The target is a carrier domain-containing protein from Actinomycetes.

Target sequence, possibly one domain of the protein: MTMATLNDVKWYITETFAPDIGPDELPEDIDLNATGILTSVSTVQLLGWCGRTFRVPINSLAIDPEQLRTPLSIAEFIDAHRTDTQLEKGE

Starting minibinder sequence: NRMKRIVRRVYRRLLRFFRRLAGEDPELARALRRFAREFSRLFMEAAAEIPPHEGDNPENDAEASPIEEWLYNFTARFIRQVARRVRRRQRAA

All structures and mutational effects described here are computed rather than measured.

The first mutant, His53Ser+Phe74Asp, outperforms the starting binder in silico and becomes the current lead. In a binder loop, Ser53 keeps the histidine's contact with target Pro57 and trades target Ser60 for a hydrogen bond to the backbone of target Asn59. On helix 4, where Phe74 lay against target Thr39 and Ser40, Asp74 hydrogen-bonds to that serine's backbone. Either new bond could account for the gain.

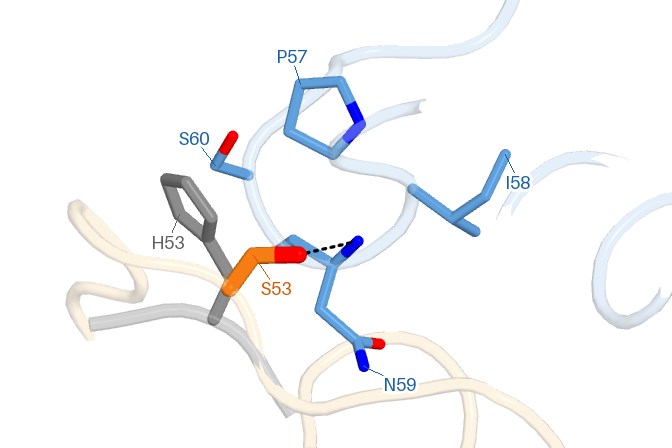
His53Ser, with the old side chain in gray, the new one in orange and target Pro57 to Ser60 in blue. Each close-up shows one of several predicted models, with close polar atoms joined by dashes; the description keeps to bonds found in a majority of the models.

With Ser53Gln, predicted affinity falls. Glutamine still touches target Pro57 and Asn59 but loses the hydrogen bond, suggesting that the shorter serine places its polar group better for the target backbone.

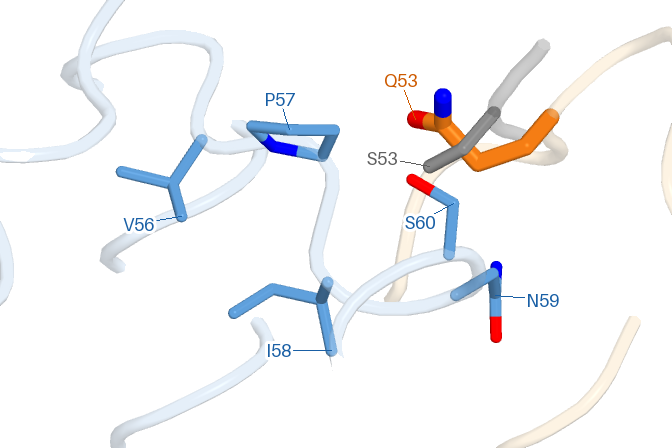
Ser53Gln beside target Val56 to Ser60.

Phe43Asn+Ser53Met underperforms the current lead in silico by a wide margin. No reliable bound arrangement emerges, so the new contacts are unknown. The mutant gives up both the Ser53 hydroxyl and a helix 2 ring that covered target Ser40, Val41 and Val44, and either loss may matter.

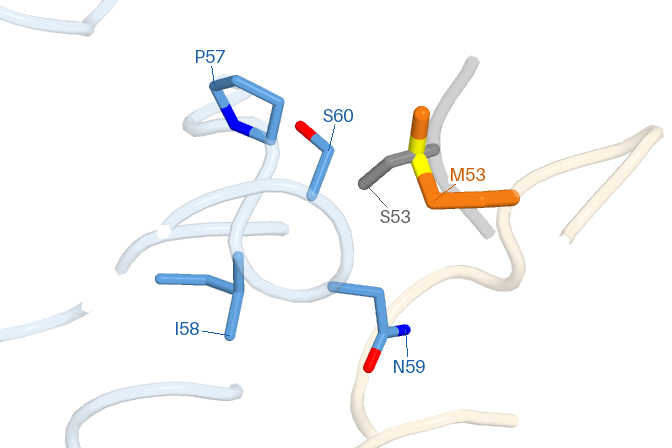
Ser53Met with target Pro57 to Ser60.

Phe43Met raises predicted affinity and is carried forward. Methionine covers the same three target residues as the ring, perhaps fitting them better because it is flexible yet still hydrophobic. Among the accompanying shifts, binder Met3 reaches target Val44 and binder Leu71 and Asp74 gain hydrogen bonds to target Ser40, while binder Glu49 loses one to target Arg52.

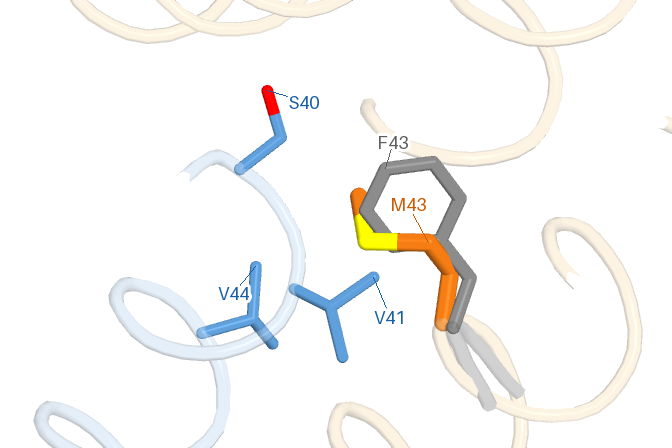
Phe43Met facing target Ser40, Val41 and Val44.

Trp70Asn, on helix 4, underperforms in silico. The broad indole spans target Asn33, Thr39, Thr43 and Pro65, whereas asparagine reaches only the proline. The smaller buried surface is the likely cost.

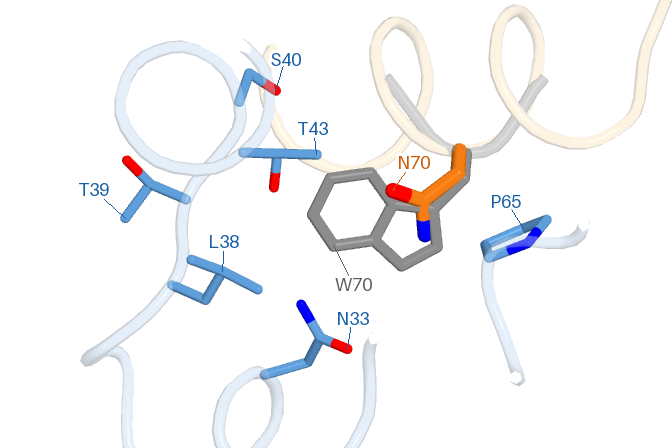
Trp70Asn among target Asn33, Thr39, Thr43 and Pro65.

Leu42Val leaves predicted affinity essentially unchanged, and leucine stays. Both side chains meet target Val41 from helix 2, so the smaller aliphatic group appears sufficient.

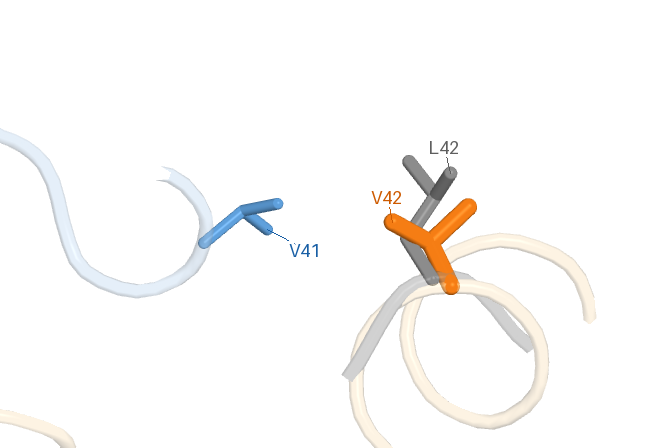
Leu42Val next to target Val41.

The Phe78Gln mutant outperforms the current lead in silico and replaces it. Phenylalanine at this helix 4 position made no lasting contact, while the glutamine amide hydrogen-bonds to target Ser40. This bond may outweigh those that binder Leu71 and Asp74 lose to the same serine, although the backbone bond from binder Glu49 to target Arg52 also returns.

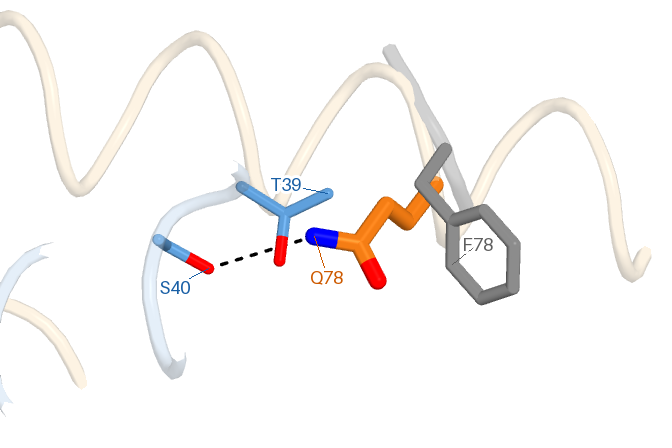
Phe78Gln near target Thr39 and Ser40.

For Asn1Leu+Gln78Lys, predicted affinity falls. At the binder's N terminus, Leu1 makes a backbone hydrogen bond to target Asn59, which asparagine only grazed. Lys78, however, rests on target Thr39 instead of bonding to target Ser40, and binder Arg2 loses its bond to the backbone of target Leu61. The lost bonds are plausible causes, but neither mutation can be singled out.

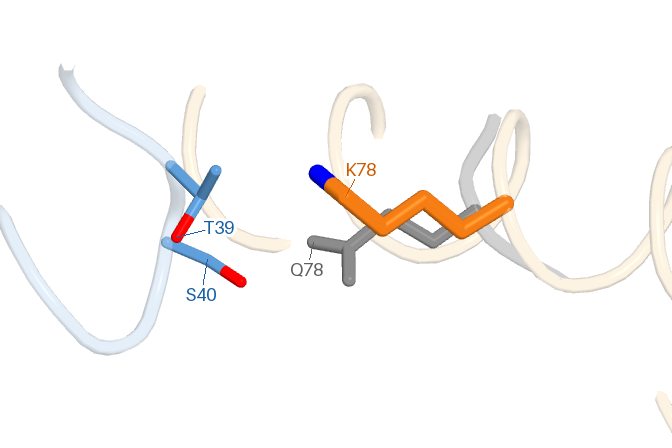
Gln78Lys near target Thr39 and Ser40.

Ile67Pro lowers predicted affinity sharply. Isoleucine on helix 4 sits against target Ile63 and Pro65, while proline retains only a marginal contact with the former. Lacking an amide hydrogen, proline may also distort the helix, which would fit binder Trp70 losing contact with target Thr39.

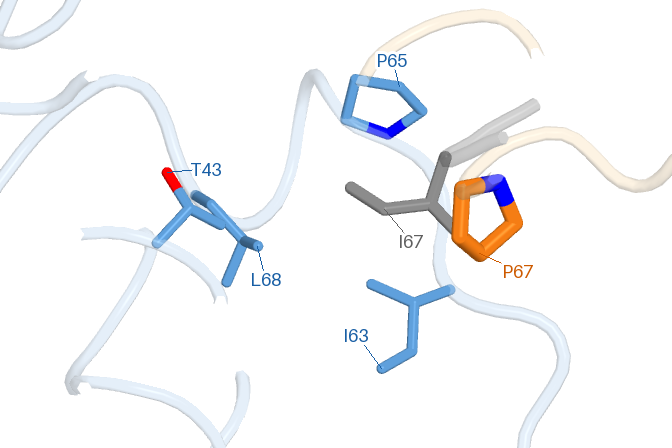
Ile67Pro with target Thr43, Ile63, Pro65 and Leu68.

Ala46Gln+Leu71Ser greatly underperforms in silico. On helix 2, Gln46 touches target Val44 and Gln45 as alanine did. On helix 4, Ser71 hydrogen-bonds to target Ser40 but gives up leucine's contact with target Val44. Both mutations make the surroundings of that valine more polar, a cost the new bonds apparently cannot repay.

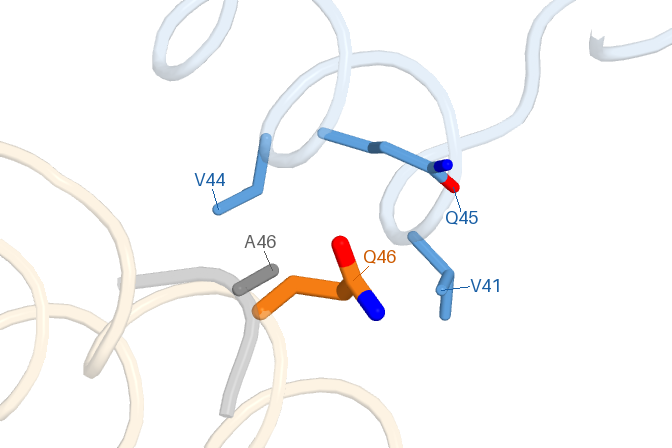
Ala46Gln facing target Val41, Val44 and Gln45.

With the loop mutations Ile50Leu+Glu63Trp, predicted affinity falls steeply. Leu50 keeps target Ile58 and adds target Gly48, and Trp63 settles on target Ala62, which glutamate scarcely reached. Yet binder Ser53 loses its contact with target Pro57 and its bond to target Asn59, so the added packing may come at the price of a displaced loop.

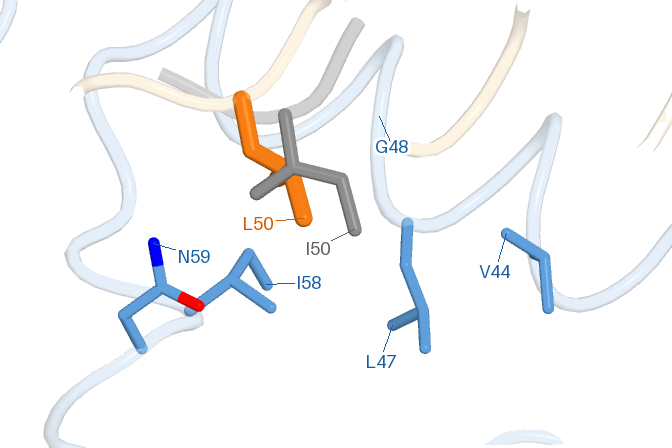
Ile50Leu among target Leu47, Gly48 and Ile58.

Arg2Gln+Gly55Ser performs on a par with the current lead in silico and is not retained. On helix 1, Gln2 reproduces arginine's hydrogen bonds to target Asn59 and Leu61, suggesting that the positive charge is dispensable. Loop residue 55 only brushes target Ser60 as either glycine or serine.

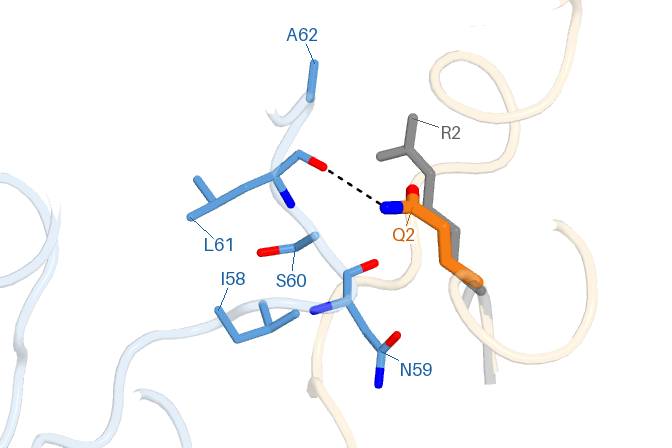
Arg2Gln alongside target Ile58 to Ala62.

Leu42Glu+Met43Leu brings a large fall in predicted affinity. Both helix 2 positions keep their partners, target Val41 for the first and target Val41 and Val44 for the second, although binder Met3 and Asp56 each lose a contact. A carboxylate against valine is probably unfavorable, and branched leucine may fit less well than methionine, but the effects are not separated.

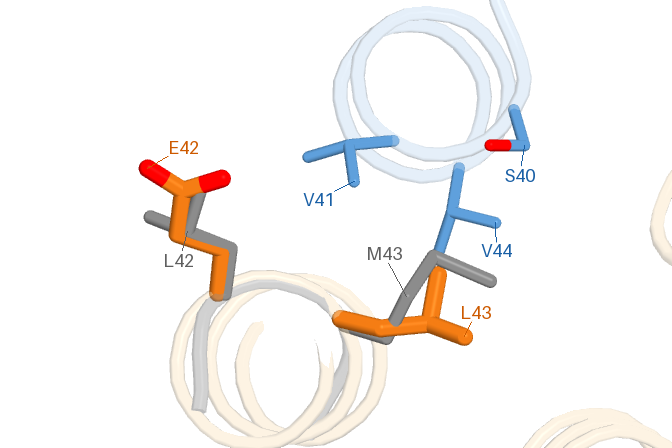
Leu42Glu+Met43Leu opposite target Ser40, Val41 and Val44.

Under Phe39Ser+Arg77Phe, predicted affinity holds about steady, and the current lead stands. Ser39 on helix 2 largely gives up the ring's contact with target Val41, and Phe77 on helix 4 loses arginine's faint contact with target Thr39. Neither contact seems essential.

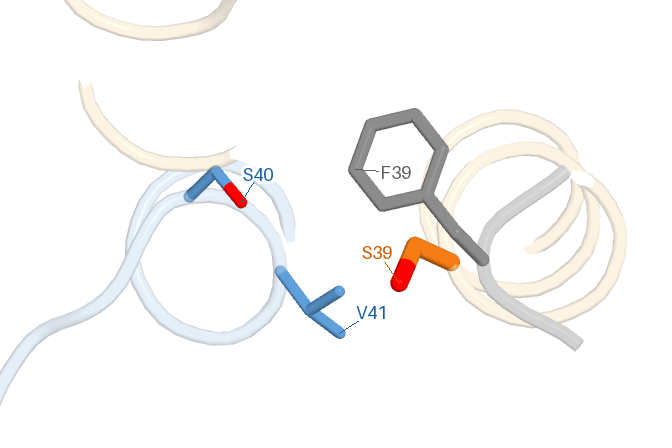
Phe39Ser beside target Ser40 and Val41.

Phe18Val+Phe39Gln outperforms the current lead in silico, and both mutations are kept. Position 18 on helix 1 has no stable target contact before or after, and Gln39 only skims target Ser40 and Val41, where phenylalanine rested against the valine. The binder also loses the same contacts elsewhere as in the preceding mutant, so the contacts do not explain this gain.

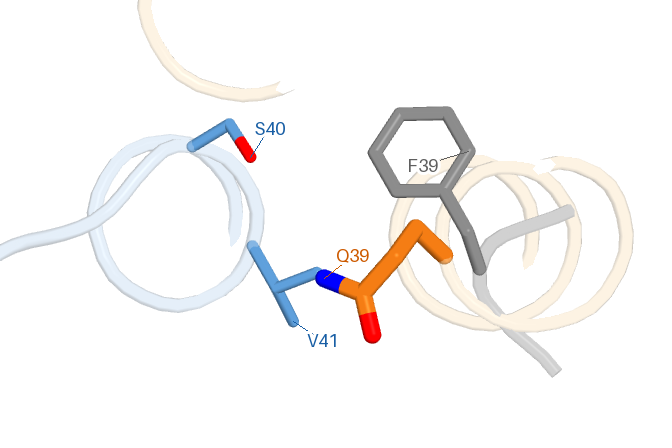
Phe39Gln beside target Ser40 and Val41.

Ile50Gln+Thr75His underperforms heavily in silico. Gln50 adds a contact with target Gly48 but sets a polar side chain against target Ile58, and binder Ser53 again loses its bond to target Asn59. On helix 4, His75 fails to reproduce threonine's hydrogen bond to target Ser40. Either disruption could contribute.

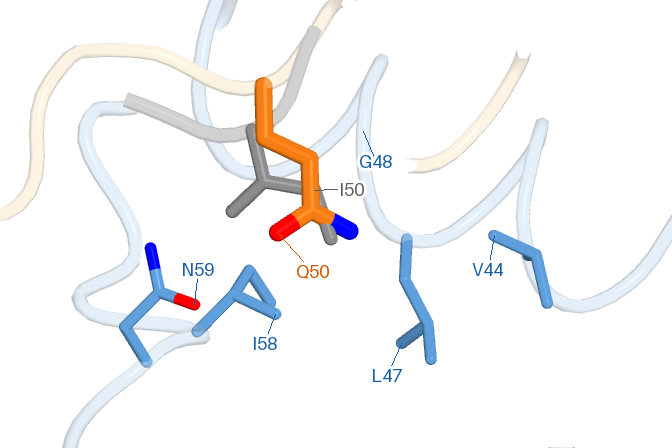
Ile50Gln among target Gly48, Ile58 and Asn59.

The best design overall carries Phe18Val+Phe39Gln+Phe43Met+His53Ser+Phe74Asp+Phe78Gln. It far outperforms the starting binder in silico, and its interface is predicted with confidence.

Final sequence: NRMKRIVRRVYRRLLRFVRRLAGEDPELARALRRFAREQSRLMMEAAAEIPPSEGDNPENDAEASPIEEWLYNDTARQIRQVARRVRRRQRAA

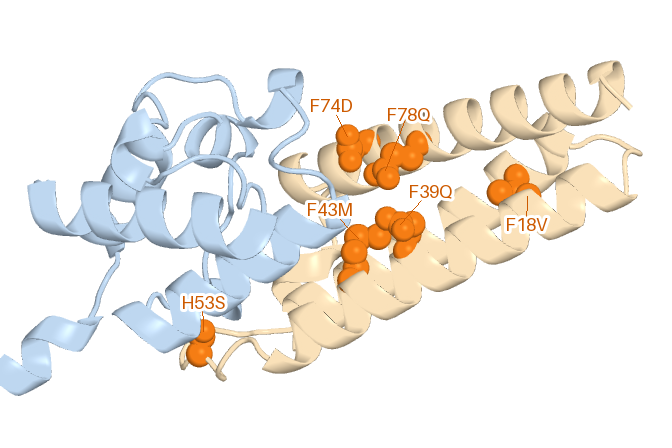
The final complex, with the target in pale blue, the binder in pale orange and side chains that differ from the start as orange spheres.

The predictions favor a binder that covers the target's nonpolar surface and places hydrogen-bonding groups around it. Target Val41 and Val44 suit nonpolar partners, supplied by binder Leu42 (or valine), Met43, Ala46 and Leu71, with methionine preferred to phenylalanine at 43. The patch around target Pro65 calls for a large aromatic at binder position 70 and an aliphatic side chain such as isoleucine at 67.

Around target Ser40, the favored designs add polar groups at binder Asp74, Thr75 and Gln78, although the Gln78 bond is not among the final model's steady contacts. The target loop from Pro57 to Leu61 is met by the binder's N terminus, Ile50 and a short hydrogen-bonding serine at 53.

The predictions argue against proline at binder position 67, a small polar residue at 70 and longer side chains at 53. On the weaker evidence of paired mutations, they also disfavor polar residues at 42, 43, 46 and 71, and replacement of Ile50 or Thr75. Added contacts appear to be a poor trade when they cost the hydrogen bond between binder Ser53 and target Asn59.